Substitutions in a minibinder against an HMA domain-containing protein

The target was an HMA domain-containing protein from Cytophagales: MKKIEFKTNIMCGNCIEKVTPYLQKADSVEQWKVDTSTKEKVLTVEGDKVNEKQVVQAVQDAGYKIERK

Starting minibinder: SAEEYFREFGVENEDVKEIIEDVVDVLEGHPPGEIEKMRDDIISNAEKLAGENAELVRRVATEIAERILERKRRAQ

Backbone model:
């Protein structure tokens, strides 16, 4: 199981709700979570074949900023 | 850019600036209807992150959200 972390600006429950359908379309992502309790707003994604580019594109399409940690 | 807001409200603390920049970036990236749904949650999160600067961040973020929302409504 691969685990990749990203810094984002996904900063609220409504923001998470907005990004959810985009991450659900990311086939390589098996599990994900956003920690909004820090300034970094860390998105953690997990999957055996998780594709970094796919995650970045999904989050950007939802209207949020993202960069690999 | 958030720089004009920083000067207007006297924001000098770099941690506070970082919080406010994220608020601005998110609000600017959404249409008015979505901003209306998310603004309270965004401001609450920013306030929690600000620690002892919570009152300043709440006041500044609230004003910024109102201005961004009004501008976007006018553009519709």
């Amino acid at each position: 199981m691969k685990k990749i972390e990203f810094k984002t600006n996904i900063m609220c429950g409504n923001c998470i709700e907005k990004v959810t359908p985009y991450l659900q379309k990311a086939d390589s992502v098996e599990q994900w979570k956003v920690d909004t309790s820090t300034k970094e707003k860390v998105l953690t994604v997990e999957g055996d074949k998780v594709n970094e580019k796919q995650v970045v594109q999904a989050v950007q399409d939802a209207g949020y900023k993202i960069e690999r940690k | 850019s958030a720089e004009e807001y920083f000067r207007e409200f006297g924001v000098e603390n770099e941690d506070v600036k970082e919080i406010i920049e994220d608020v601005v970036d998110v609000l600017e990236g959404h249409p008015p209807g979505e901003i209306e749904k998310m603004r309270d949650d965004i401001i609450s999160n920013a306030e929690k992150l600000a620690g002892e600067n919570a009152e300043l961040v709440r006041r500044v973020a609230t004003e910024i959200a109102e201005r961004i929302l009004e501008r976007k409504r006018r553009a519709q």

All structures and changes in binding described here were computed, with none measured experimentally.

1. E34D/I35A scored far above the starting design and became the template for further substitutions. The shorter Asp34 kept the salt bridge to target Lys18, while position 35 had no steady target contact before or after. Binder Asp22 gained a salt bridge to target Lys41, and binder His30 moved its hydrogen bond from target Tyr64 to the Ala62 backbone. The binder may have settled differently, but neither substitution could be credited alone.

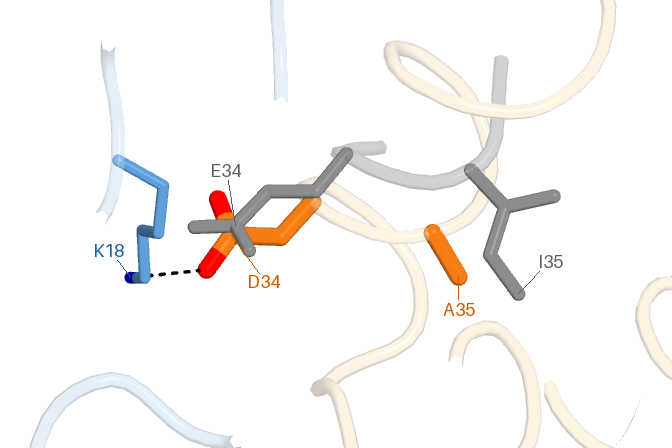
E34D/I35A with target Lys18, showing old side chains in gray, new ones in orange and target residues in blue. Each close-up shows one of several predicted models, with close polar atoms joined by dashes; the text counts only contacts that most of the models share.

2. H30I/N45I gave a large predicted loss. In the template, His30 lay against target Lys18, Gly63 and Tyr64 and hydrogen-bonded to the Ala62 backbone, while binder Asn45 bonded to the backbone of target Met11 and Thr36. Isoleucine side chains cannot make those bonds, a plausible cause, although the new complex could not be modelled reliably.

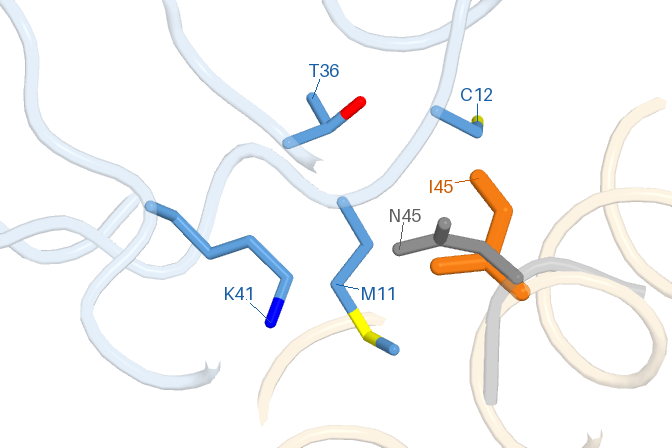
N45I with target Met11, Cys12, Thr36 and Lys41.

3. E18S/I42M was a better predicted binder, and both substitutions were carried forward. Flexible Met42 covered target Met11, Cys12 and Cys15, as isoleucine had, and Ser18 gave up only marginal contacts. Binder Val23 replaced Val26 against target Met11, and binder Met38 reached target Cys12, so subtle repacking may have helped.

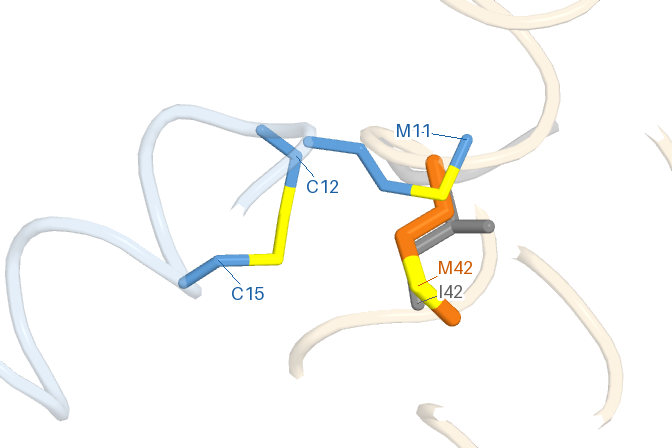
I42M with target Met11, Cys12 and Cys15.

4. With M38V/N45W, predicted binding was much weaker. Binder Met38 had spanned target Cys12, Asn14, Cys15 and Lys18. Valine probably lacked that reach, while tryptophan put a bulky ring where binder Asn45 had bonded to the target backbone. No dependable binding geometry emerged to check either idea.

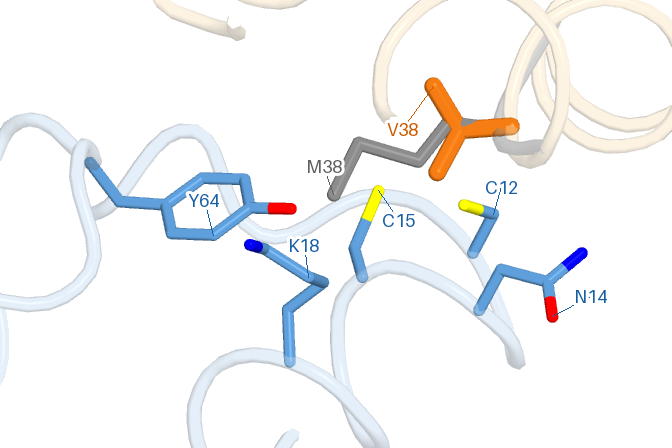
M38V with target Cys12, Asn14, Cys15, Lys18 and Tyr64.

5. G29Q/M38H scored far below the template. Gln29 rested against target Gly63, which glycine had only grazed. His38 hydrogen-bonded to the backbone of target Asn14 but lost methionine's contacts with Cys12 and Lys18. A rigid, polar ring may have suited this surface less than a flexible, nonpolar chain, though glutamine could also have contributed.

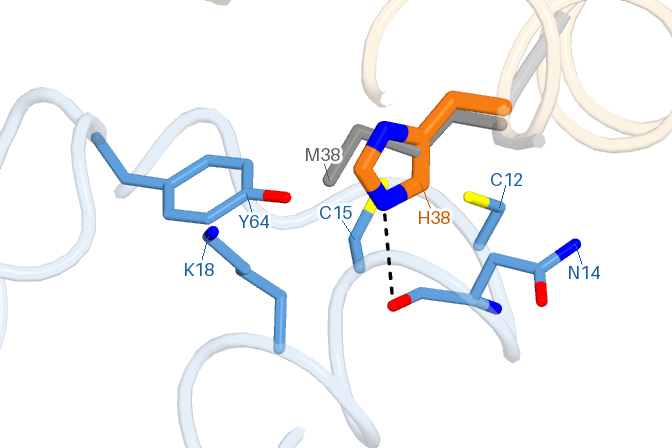
M38H with target Cys12, Asn14, Cys15, Lys18 and Tyr64.

6. D22A/D41G was predicted to impair binding. Ala22 still touched target Met11 but lost Asn9 and the Lys41 salt bridge. Gly41 gave up aspartate's hydrogen bonds to target Asn14, and the backbone hydrogen bond linking binder Lys37 to that residue also disappeared. These polar losses likely mattered, and glycine may also have loosened the helix.

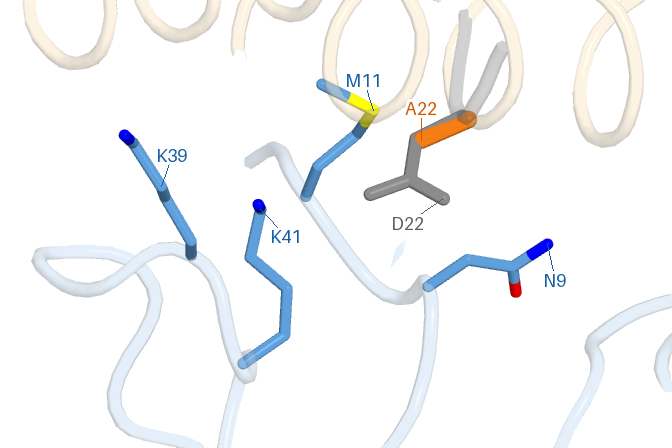
D22A with target Asn9, Met11, Lys39 and Lys41.

7. K37D/L49I was a poorer predicted binder than the template. Asp37 traded a backbone hydrogen bond with target Asn14 for a salt bridge to Lys18, which lost its contact with binder His30. Ile49 touched target Ser37 and Lys39, whereas leucine had touched Ser37 and Thr38. The added charge pair apparently did not make up for these rearrangements.

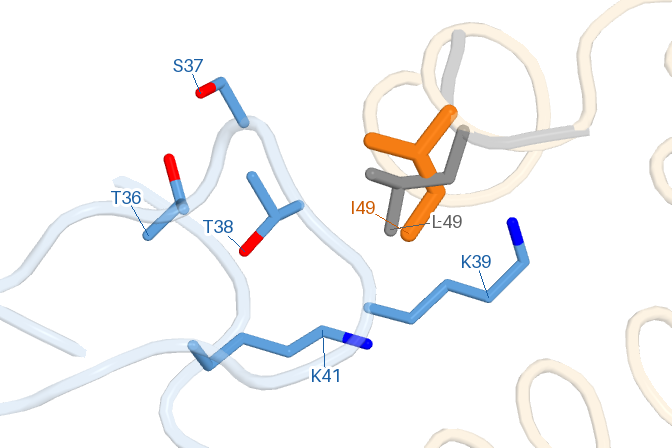
L49I with target Thr36, Ser37, Thr38, Lys39 and Lys41.

8. D34T/L49S brought a large predicted loss. Thr34 lacked the charge that had paired with target Lys18, and Ser49 lacked the nonpolar bulk that had rested on target Ser37 and Thr38. Weakening both sites could explain the result, but the binder's placement was too uncertain to read new contacts.

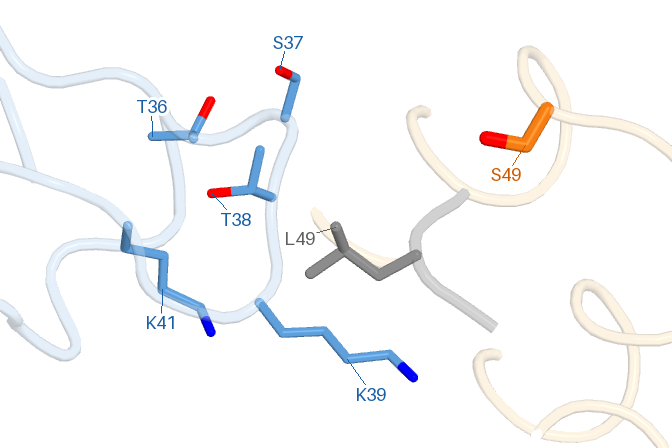
L49S laid onto the template's pose, with target Thr36, Ser37, Thr38, Lys39 and Lys41.

9. For V26Y/A46V, predicted binding was far weaker. Binder Val26 had fitted against target Asn9 and Tyr64, and binder Ala46 had just brushed target Met11. Enlarging both may have crowded the interface, although the prediction gave no trustworthy arrangement in which to see a clash.

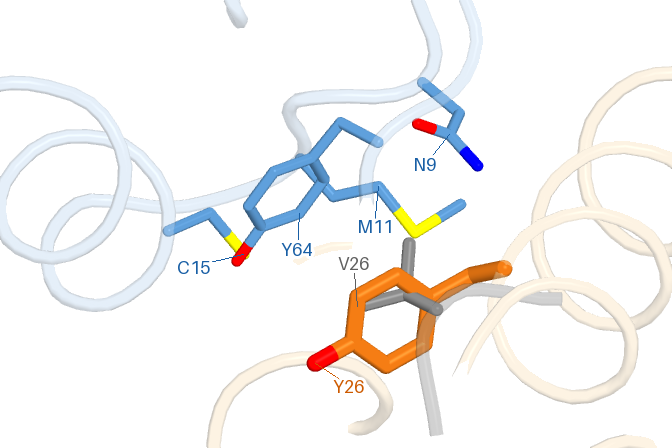
V26Y with target Asn9, Met11, Cys15 and Tyr64.

10. K37R/M42I scored about level with the template and was not kept. Arg37 preserved the backbone hydrogen bond with target Asn14, and Ile42 retained target Met11, Cys12 and Cys15. Binder His30 switched its hydrogen bonding from target Ala62 to Lys18 and Gly63. Both substitutions conserved side-chain character, which probably explained the tolerance.

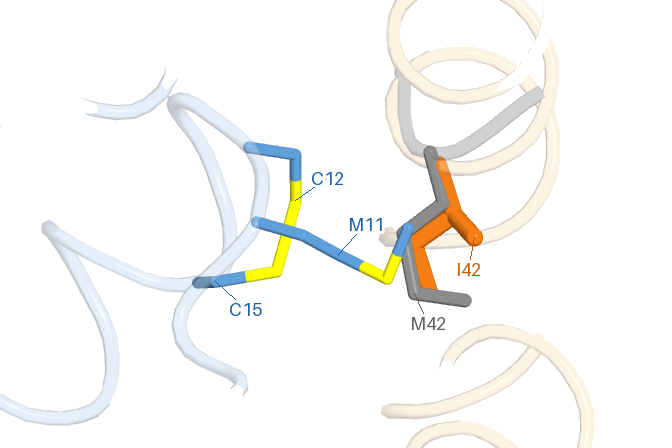
M42I with target Met11, Cys12 and Cys15.

11. D15Q/A46Y was predicted to impair binding severely. Neutral Gln15 lost the salt bridge to target Lys39. Tyr46 reached target Met11, Lys39 and Lys41, while binder Asp22 left target Asn9, Met11 and Lys41 to pair with Lys39. The large ring may have gained its contacts by displacing more useful ones.

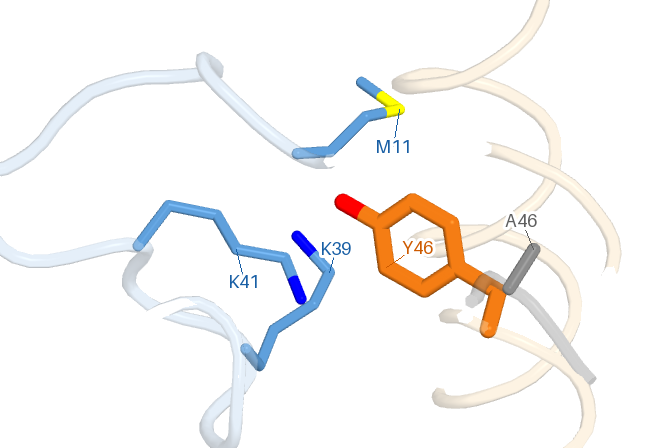
A46Y with target Met11, Lys39 and Lys41.

12. D22S/L49I was a much poorer predicted binder. Ser22 kept target Met11 but lost Asn9 and the Lys41 salt bridge, and Ile49 again exchanged target Thr38 for Lys39. Together with designs 6 and 7, this suggested a preference for Asp22 and Leu49 in the binder, though neither was changed alone.

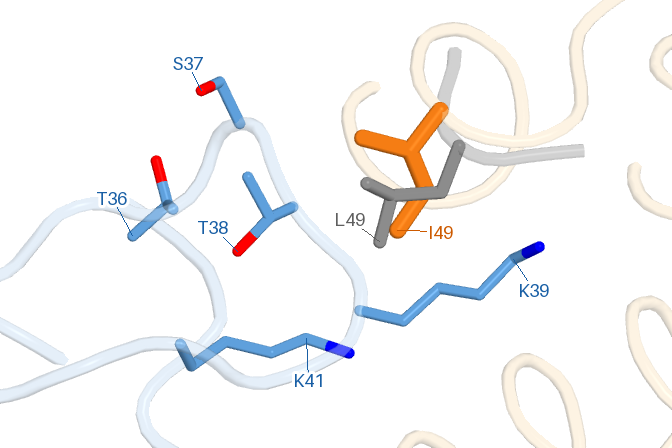
L49I with target Thr36, Ser37, Thr38, Lys39 and Lys41.

13. D34K/K37R scored far below the template. Lys34 placed a positive charge beside target Lys18, where aspartate had formed a salt bridge. Arg37 kept the backbone hydrogen bond with target Asn14 and had been tolerated in design 10, making charge repulsion the likelier cause.

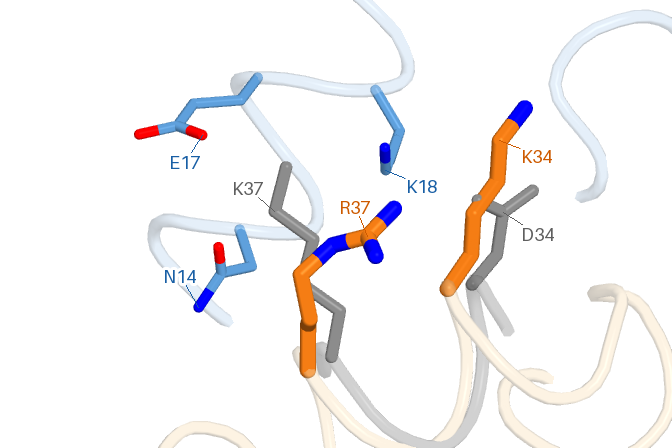
D34K/K37R with target Asn14, Glu17 and Lys18.

14. H30L/M42I produced a large predicted loss. Leu30 touched only target Tyr64, giving up Lys18, Gly63 and the hydrogen bond to the Ala62 backbone. Ile42 held target Met11 and Cys15 but lost Cys12. Since design 10 had tolerated M42I, the missing histidine was the more probable cause, consistent with design 2.

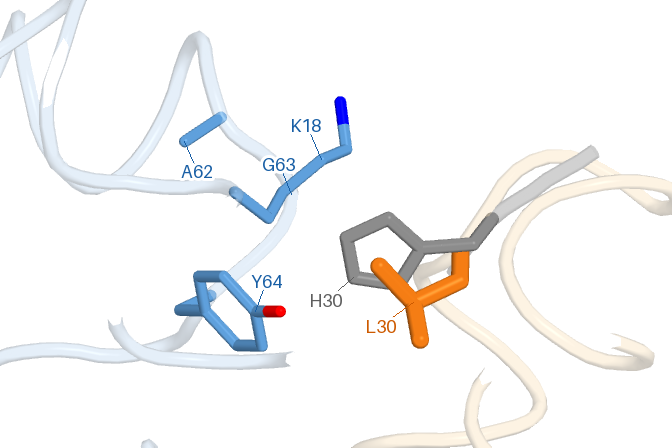
H30L with target Lys18, Ala62, Gly63 and Tyr64.

15. G29A/P32L gave a predicted gain and became the template. Ala29 turned a glancing contact with target Gly63 into steady packing, while Leu32, like the proline before it, made no lasting target contact. Alanine and leucine generally favor helices more than glycine and proline do, so the benefit may have come partly from the binder's own fold.

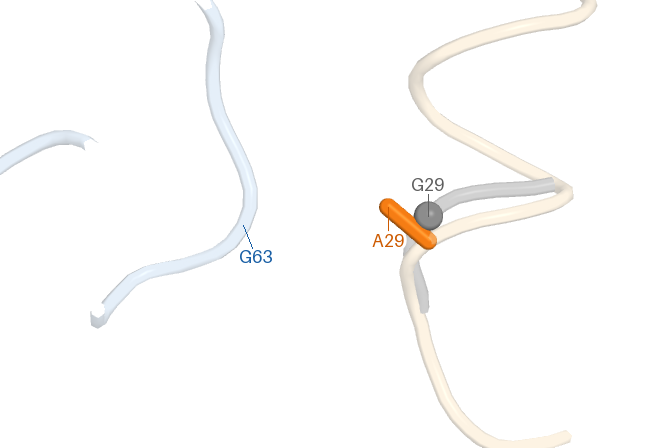
G29A with target Gly63.

16. D34E/M42I left predicted binding essentially unchanged, and the template stayed. Glu34 maintained the salt bridge to target Lys18, and Ile42 covered target Met11, Cys12 and Cys15 as methionine had. Both restored starting residues, which cautioned against crediting the gains in designs 1 and 3 to Asp34 or Met42 alone.

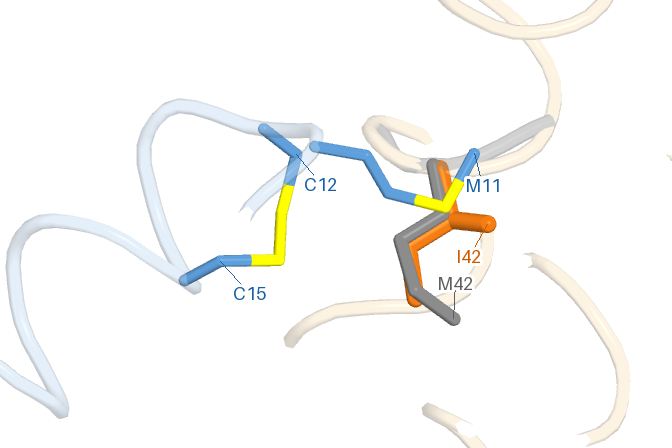
M42I with target Met11, Cys12 and Cys15.

The best design carried E18S/G29A/P32L/E34D/I35A/I42M and scored far above the start, with a confidently predicted interface: SAEEYFREFGVENEDVKSIIEDVVDVLEAHPLGDAEKMRDDMISNAEKLAGENAELVRRVATEIAERILERKRRAQ

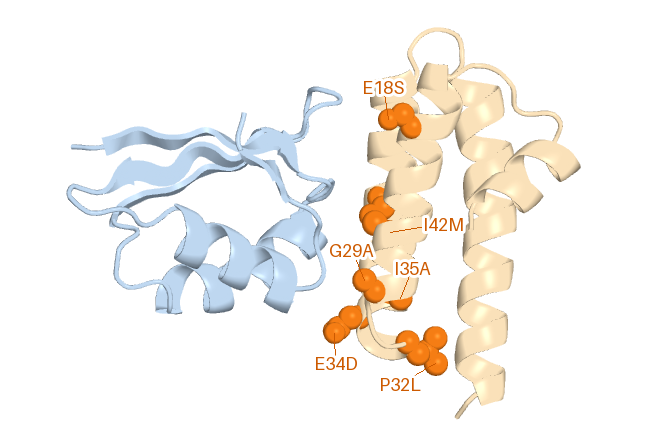
The final complex, with the target in pale blue, the binder in pale orange and side chains that differ from the start as orange spheres.

Overall, the predictions favored nonpolar cover for target Met11, Cys12 and Cys15, supplied by methionine or isoleucine at binder position 42. Further packing came from binder Val23, Val26 and Met38, with Leu49 on the target's Ser37 and Thr38. They also favored acidic residues facing the target's lysines: Asp15 for Lys39, Asp22 for Lys41, and aspartate or glutamate at 34 for Lys18. Binder Asp25 paired with target Lys65 but was never varied.

The preferred designs kept binder His30, Asp41 and Asn45 for hydrogen bonds to the target backbone, and the best added the helix-friendly pair Ala29 and Leu32. Because substitutions came in pairs, the warnings for single positions remained inferences. The predictions argued against a positive charge at binder position 34, an aliphatic residue at 30, loss of the acid at 22, valine or histidine at 38, and added bulk at 26, 45 or 46.